Interviewer: The target is a GNAT family N-acetyltransferase from Bacillota: MVTISFKADENRSIALDENIEIGECTYQVSDGIWVINHTFVEPEYGGQGIAKQLVDNIIWQAREANTKVSATCSYAINLFNKTDDYNDVLIDD

The starting antibody Fv, numbered sequentially along each chain, is: VH: QVQLVQSGAEVKKPGASVKVSCKGSGYTSTEYYMHWVRQAPGQRLEWIGEIDSDGSDAKYNQKFKGRVTLTVDISASTAYMELSSLRSEDTAVYYCARQDSDDFNVIWGQGTLVTVSS VL: DVVMTQSPLSLPVTPGEPASISCRSSQSFVNKLALSSFNWYLQKPGQSPQLLIYGASNRASGVPDRFSGSGSGTDFTLKISRVEAEDVGVYYCMQMVKYPDTFGQGTKVEIK

The two are predicted to dock like this:
Amino acid sequence: MVTISFKADENRSIALDENIEIGECTYQVSDGIWVINHTFVEPEYGGQGIAKQLVDNIIWQAREANTKVSATCSYAINLFNKTDDYNDVLIDD
Amino acid sequence: QVQLVQSGAEVKKPGASVKVSCKGSGYTSTEYYMHWVRQAPGQRLEWIGEIDSDGSDAKYNQKFKGRVTLTVDISASTAYMELSSLRSEDTAVYYCARQDSDDFNVIWGQGTLVTVSS
Amino acid sequence: DVVMTQSPLSLPVTPGEPASISCRSSQSFVNKLALSSFNWYLQKPGQSPQLLIYGASNRASGVPDRFSGSGSGTDFTLKISRVEAEDVGVYYCMQMVKYPDTFGQGTKVEIK
Repeated sequence: MVTISFKADENRSIALDENIEIGECTYQVSDGIWVINHTFVEPEYGGQGIAKQLVDNIIWQAREANTKVSATCSYAINLFNKTDDYNDVLIDD
Repeated sequence: QVQLVQSGAEVKKPGASVKVSCKGSGYTSTEYYMHWVRQAPGQRLEWIGEIDSDGSDAKYNQKFKGRVTLTVDISASTAYMELSSLRSEDTAVYYCARQDSDDFNVIWGQGTLVTVSS
Repeated sequence: DVVMTQSPLSLPVTPGEPASISCRSSQSFVNKLALSSFNWYLQKPGQSPQLLIYGASNRASGVPDRFSGSGSGTDFTLKISRVEAEDVGVYYCMQMVKYPDTFGQGTKVEIK
């Protein structure tokens, strides 16, 4: 069973199968903004929506921390551009 | 290095369906989107749709009005585009293109010619 | 749909001279995330398209530095500082900001 955890000290969301890390989404803090810069899921775990869950966990944490989010990785950029679901936390232009 | 190898050319009659495959190799540990794009002879590139790497979310150009289905067979590392109710104006080269999540790179398949004639 | 309009559609060039291709979108995409989703492709004769520029201004791996991209809002430009014979083909701009993703009409660059 895959679970999603947040590692605040490491600026990342992780996906665990038992105790084995099989995916991550990382961010860098820049001027108080969380900039998602890397999304990765082991190929054997594809087909389960884990990459989106990793990003969504960071979004949930940003909402709780009352902070804004941006992205430099293409997965997150495409996800954020193609829907309004994240507009409450995405950094304004 | 990632390569995309597409299935061979097809000749179809109007009203038939075609299913083009796009097999990836060179294992990647990143997420990606698979795009499908076509080019009719002498025409511009035209986006058909995209599907994410786990096959759970597909988006389509409305121009095709439900005639297109995109799927992924994860275990075979193969994406598929099926176009139904073929018309002569569907004659084109069909490309798959893989957009990696991390490095913005886009790798294209070699293209698959689909000819629709009576 | 977002319409991408290229100019010129045909661009005969002399080797060694500069070339410039413009692309205008029907919608303005001013935020940095939207800008990251504008690409330029080259389709050489008989080949699949290849990525030249991503995010409006970033050269893809292996692309010579004679290629540069710029622009924001609705107006985007691809420049070739010195055209070489292997640069012939059709150049396309593409937006991936709003569904459906759309390409420009193409600009055919050829040696005159």

Designer: Every structure and every effect on binding here is computed, not measured.

Interviewer: What happens with H:S29Y in the heavy chain and L:V30L, L:N31L and L:S37A in the light?

Designer: The mutant comes out behind the start in the prediction. Originally, L:Asn31 hydrogen-bonds through its backbone to Asp93, and L:Ser37 bonds to Asn81; unprefixed residues are the target's. Alanine lacks serine's hydroxyl, a plausible cost, but the mutant's placement is uncertain.

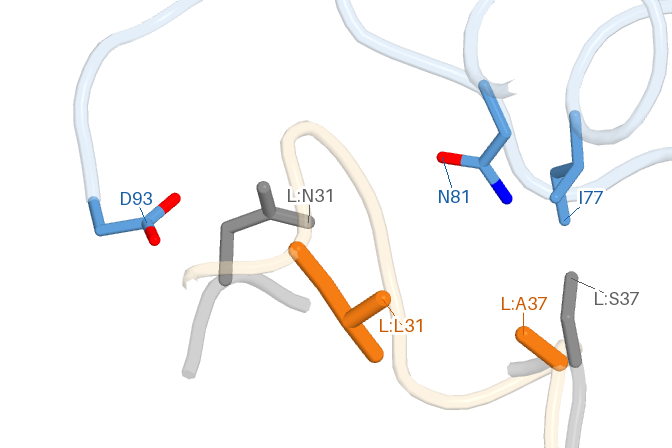
L:N31L and L:S37A are overlaid on the earlier pose near Ile77, Asn81 and Asp93, with old side chains gray, new ones orange and target residues blue. Each close-up shows one of several predicted models, with close polar atoms joined by dashes; the discussion ignores those that don't recur across predictions.

Interviewer: And H:E31K, H:D102S and L:Y99Q?

Designer: They are expected to reduce affinity. The original residues meet Val41, His38 and Lys82, respectively. Reversing a charge or disturbing the His38 hydrogen bond could hurt, though no reliable structure shows it.

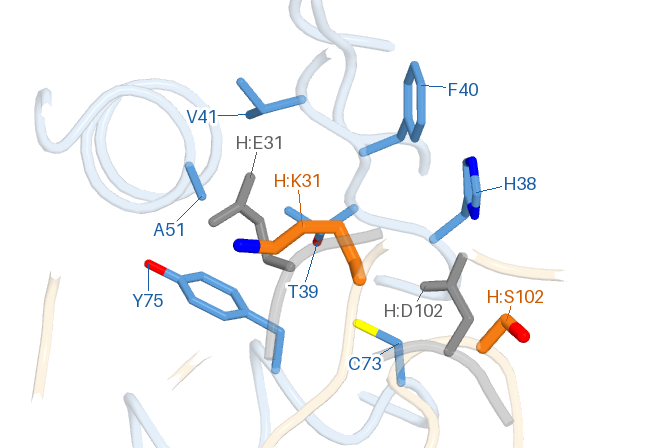
H:E31K and H:D102S appear with His38, Val41 and Tyr75.

Interviewer: What about H:Y33F, H:S101L, L:V30L and L:N31S?

Designer: This mutant underperforms in silico. In the start, H:Tyr33 rests against Tyr75 and Asn78, while the H:Ser101 backbone bonds to Ser74 and Tyr75. The new arrangement is too uncertain to assign a cause.

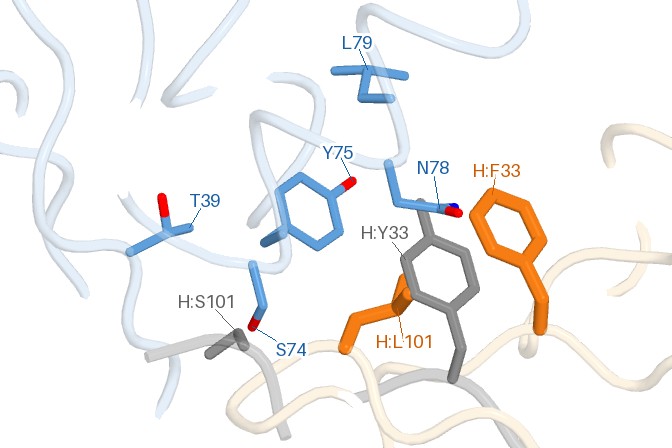
H:S101L and H:Y33F are shown with Ser74, Tyr75 and Asn78.

Interviewer: How do H:T28W, L:V30N, L:K98D and L:Y99E fare?

Designer: Predicted affinity is about unchanged. L:Glu99 lies against Lys82 as the tyrosine did, so an aromatic ring seems optional there. The other new residues make no lasting contact.

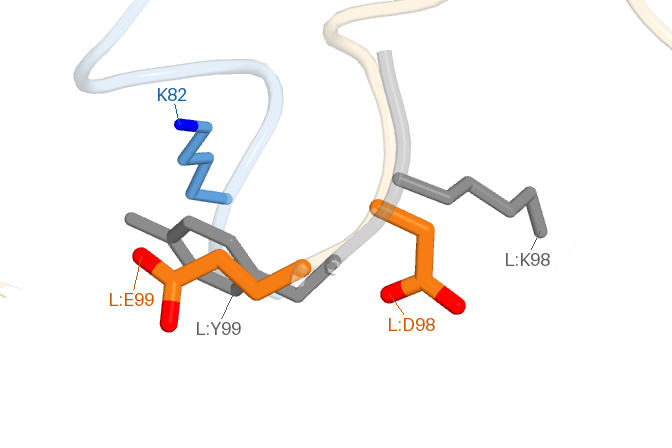
L:Y99E and L:K98D are drawn with Lys82.

Interviewer: Suppose H:S101L, L:V30L and L:N31S come with L:M96F?

Designer: The prediction is level with the start. H:Leu101 keeps one backbone bond to Ser74 and still touches Tyr75, while L:Ser31 only grazes Asp93. The same trio fell behind alongside H:Y33F, hinting that the tyrosine hydroxyl matters or that L:Phe96 compensates.

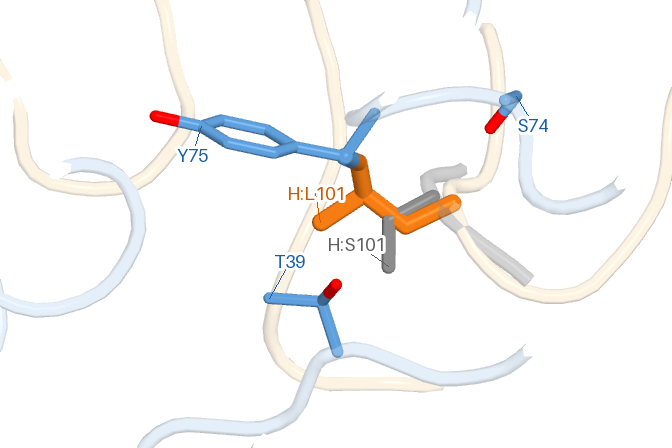
H:S101L appears with Thr39, Ser74 and Tyr75.

Interviewer: What do L:L33N and L:Y99I do?

Designer: They make little difference in silico, so the start remains the running best. L:Asn33 loses leucine's packing against Phe80 but keeps the bond to Asn81, which uses the binder's backbone. L:Ile99 takes over the contact with Lys82.

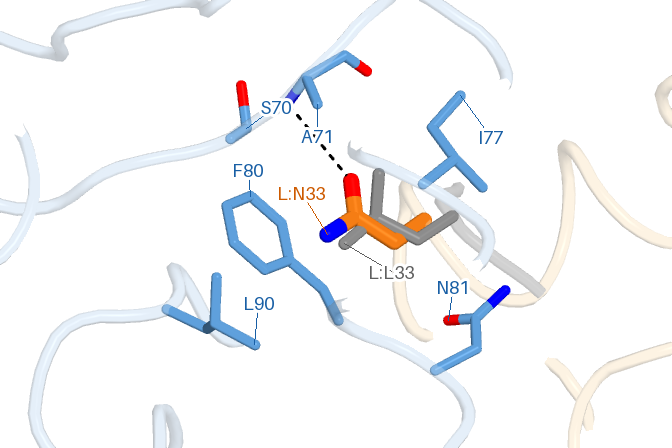
L:L33N is shown with Phe80, Asn81 and Leu90.

Interviewer: And H:T30F, H:Y33I and L:K32S?

Designer: That mutant comes out ahead in the prediction and becomes the running best. L:Lys32 hardly reached Asp93, whereas serine bonds to it through both backbone and side chain. H:Phe30 gains packing against Pro43. These gains may outweigh the Tyr75 contact that H:Ile33 gives up, though no mutation is isolated.

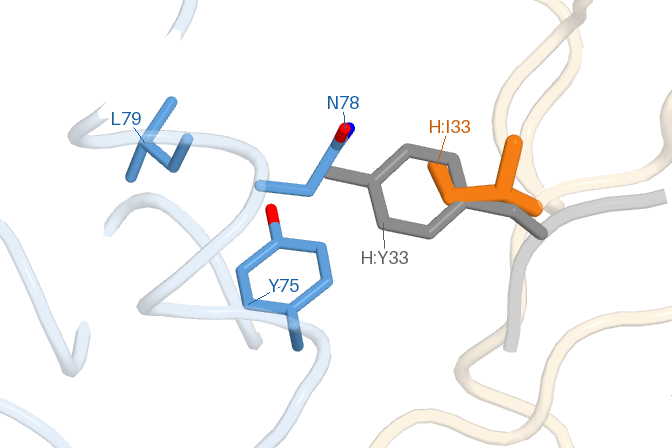
H:Y33I is drawn with Tyr75, Asn78 and Leu79.

Interviewer: What follows from adding H:S29P and L:N31G?

Designer: They are expected to enhance affinity, and both carry forward. The contacts explain little: H:Pro29 only brushes His38 and Phe40, L:Gly31 has less contact with Asp93, and H:Tyr27 replaces H:Phe30 against Pro43. Proline restricts a backbone and glycine frees it, so loop shape may be responsible.

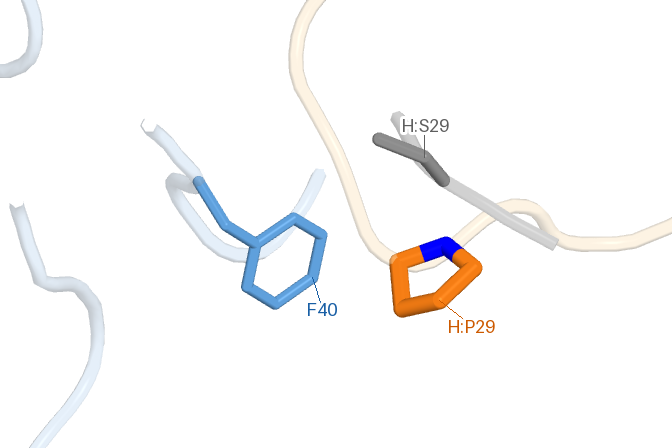
H:S29P appears with Phe40, the old binder overlaid on the new pose.

Interviewer: How about L:S32E and L:V97R?

Designer: The mutant falls far behind in the prediction. L:Arg97 bonds to Asn81, where valine packed, but L:Glu32 loses serine's bonds to Asp93, and neighboring L:Leu33 leaves Ala71 and Phe80. Repulsion between glutamate and aspartate may displace the loop.

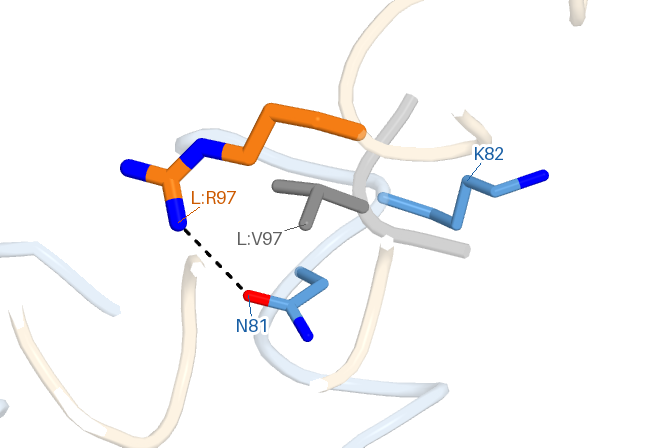
L:V97R is shown with Asn81 and Lys82.

Interviewer: What about H:I33Y with H:Q99N?

Designer: This pair outperforms the running best in silico and is kept. The restored tyrosine covers Tyr75 as well as Asn78, and the shorter amide of H:Asn99 adds a hydrogen bond to Ser74. H:Glu50 also gains a salt bridge to Lys82. Either mutation could contribute.

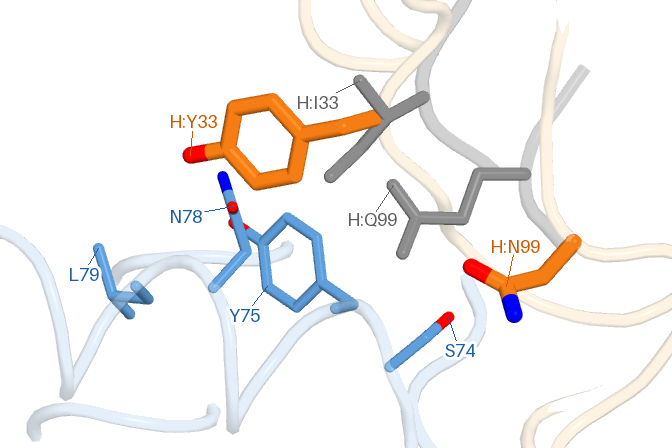
H:I33Y and H:Q99N appear with Ser74, Tyr75 and Asn78.

Interviewer: And H:T28I, H:F30W, H:H35W and L:S32G?

Designer: They are expected to reduce affinity sharply. Glycine has no hydroxyl, and both of L:Ser32's bonds to Asp93 disappear, again suggesting that serine matters. Neither tryptophan makes substantial contact, and their bulk may add to the cost.

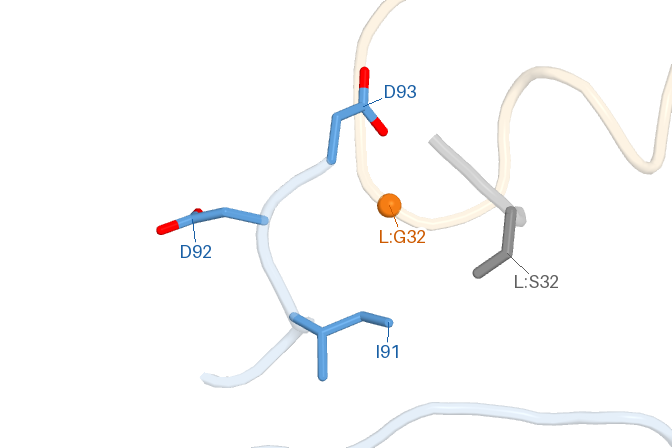
L:S32G is drawn with Ile91, Asp92 and Asp93, the old binder overlaid on the new pose.

Interviewer: Where do H:N99E and L:M96L land?

Designer: About level in the prediction, so neither is retained. H:Glu99 loses asparagine's bond to Ser74, while H:Tyr27 gains contacts with Glu42 and Pro43, perhaps compensating. L:Leu96 stays marginal, like the methionine.

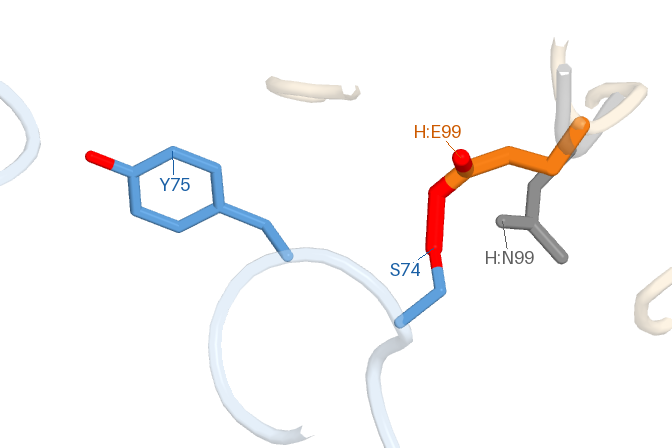
H:N99E is shown with Ser74 and Tyr75.

Interviewer: What about H:D103Q and L:G31N?

Designer: Expected affinity hardly moves, and the running best stands. Old and new residues alike only skim the target, near Ser74 and Asp93 respectively, which fits the lack of change.

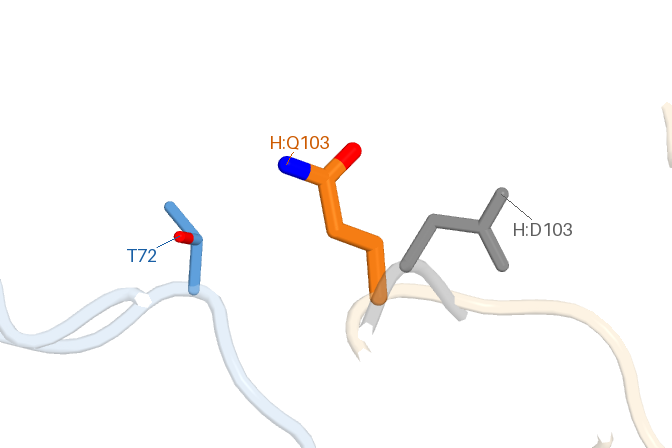
H:D103Q appears with Thr72.

Interviewer: And H:H35Y with H:D102L?

Designer: The mutant roughly ties in silico and is set aside. Leucine cannot reproduce H:Asp102's hydrogen bond to His38, and H:Tyr35 finds no stable partner. That His38 bond therefore looks dispensable.

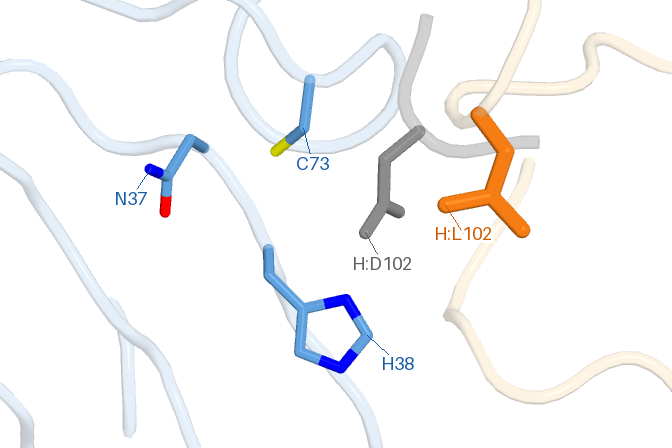
H:D102L is drawn with Asn37, His38 and Cys73.

Interviewer: How do H:Y27L, H:F30Y, H:F104R and L:V97A compare?

Designer: They come out behind in the prediction. H:Tyr30 settles against His38, but H:Arg104 loses phenylalanine's packing with Thr72 and Ile77, and the smaller L:Ala97 scarcely reaches Asn81. Hydrogen bonds around Ser74 also rearrange, so no single loss can be blamed.

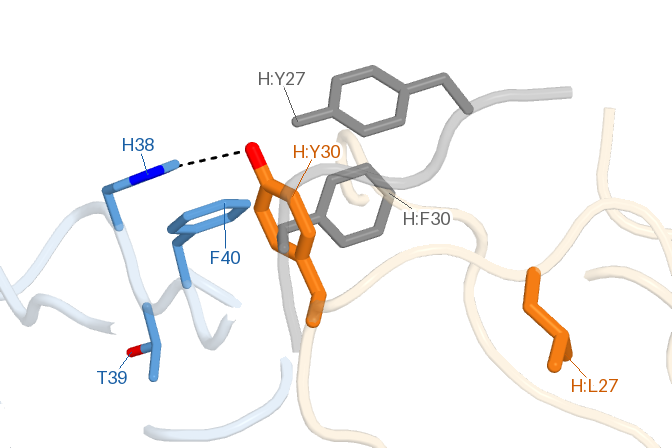
H:F30Y and H:Y27L are shown with His38, Thr39 and Phe40.

Interviewer: What about H:F30T, H:F104K, H:V106F and L:M96L?

Designer: Together they are expected to enhance affinity, giving a new running best. H:Thr30 bonds to the Thr39 backbone, which phenylalanine's ring cannot do. H:Pro29 now rests on Phe40, and H:Asp103 engages Cys73 and the Ser74 backbone. H:Lys104 and H:Phe106 have no steady partners, and L:Leu96 remains peripheral. Losing H:Phe104's packing is evidently tolerable in this combination.

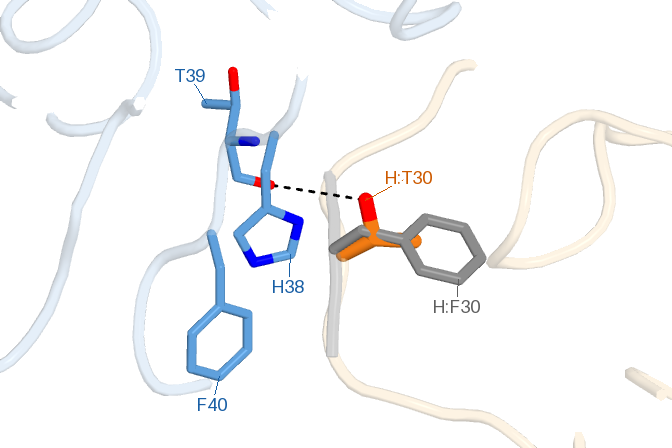
H:F30T appears with His38, Thr39 and Phe40.

Interviewer: And H:T30Q with L:D101Y?

Designer: This mutant underperforms by a wide margin in silico. The longer H:Gln30 lies against His38 instead of bonding to Thr39. Neutral L:Tyr101 loses aspartate's salt bridge to Lys82, although H:Asp57 forms another, and L:Leu33 loses its bond to Asn81. Either mutation could be responsible.

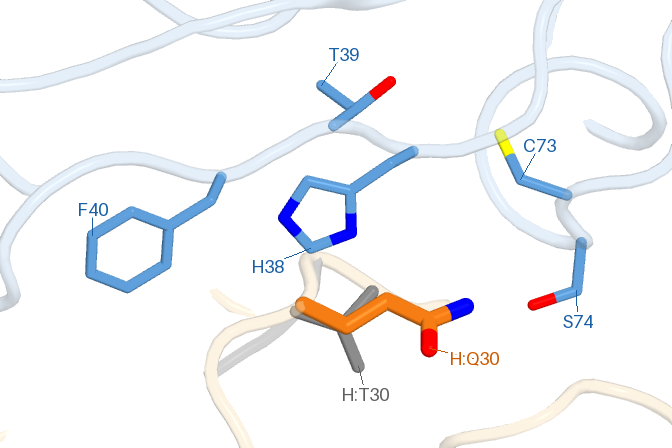
H:T30Q is drawn with His38, Thr39 and Phe40.

Interviewer: What happens with H:E50S and L:L33H?

Designer: The prediction puts them behind. H:Ser50, short and uncharged, loses glutamate's hydrogen bond to Asn78 and salt bridge to Lys82. The more polar L:His33 leaves the hydrophobic patch of Ala71, Phe80 and Leu90. The binder shifts, and its new contacts apparently fail to compensate.

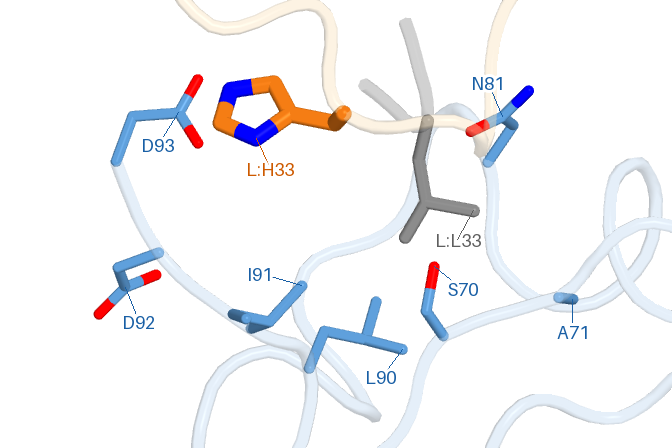
L:L33H is shown with Ala71, Leu90 and Asp93.

Interviewer: Which design is best overall?

Designer: The one carrying H:S29P, H:Q99N, H:F104K, H:V106F, L:N31G, L:K32S and L:M96L, with H:Thr30 and H:Tyr33 restored. It comes out far ahead of the start in the prediction, with a confidently modelled interface: VH: QVQLVQSGAEVKKPGASVKVSCKGSGYTPTEYYMHWVRQAPGQRLEWIGEIDSDGSDAKYNQKFKGRVTLTVDISASTAYMELSSLRSEDTAVYYCARNDSDDKNFIWGQGTLVTVSS VL: DVVMTQSPLSLPVTPGEPASISCRSSQSFVGSLALSSFNWYLQKPGQSPQLLIYGASNRASGVPDRFSGSGSGTDFTLKISRVEAEDVGVYYCMQLVKYPDTFGQGTKVEIK

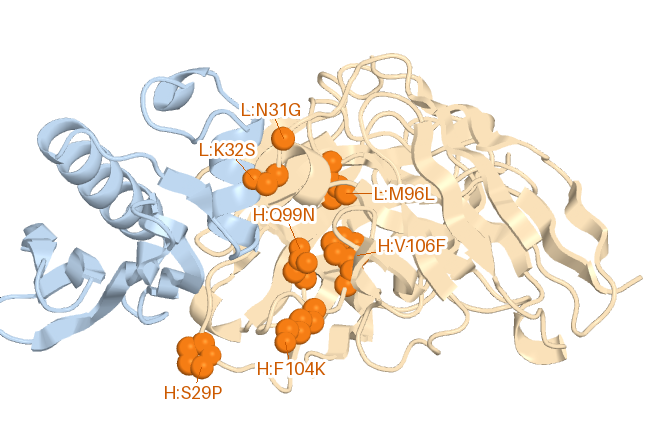
The whole final complex shows the target in pale blue and the binder in pale orange, with side chains that differ from the start as orange spheres.

Interviewer: What does this target want from a binder?

Designer: The predictions favor small hydroxyl side chains at two sites: L:Ser32 for Asp93, and H:Thr30 for the Thr39 backbone. They favor acidic H:Glu50 and L:Asp101 around Lys82, aromatic H:Tyr33 against Tyr75 and Asn78, and hydrophobic L:Leu33 against Ala71, Phe80 and Leu90, although asparagine there is tolerated in an early mutant.

Hydrogen bonds complete the modelled interface, from H:Glu31 to Thr39 and Val41, H:Asp54 to Gly47 and Gly49, H:Asp103 to Ser74, and L:Ser37 to Asn81. H:Pro29 and L:Gly31 may help shape the loops, while L:Tyr99 and H:Asp102 appear replaceable.

The predictions argue against glutamate or glycine in place of L:Ser32, glutamine in place of H:Thr30, and removing the acids facing Lys82. Because the mutations come in groups, each of these preferences remains an inference.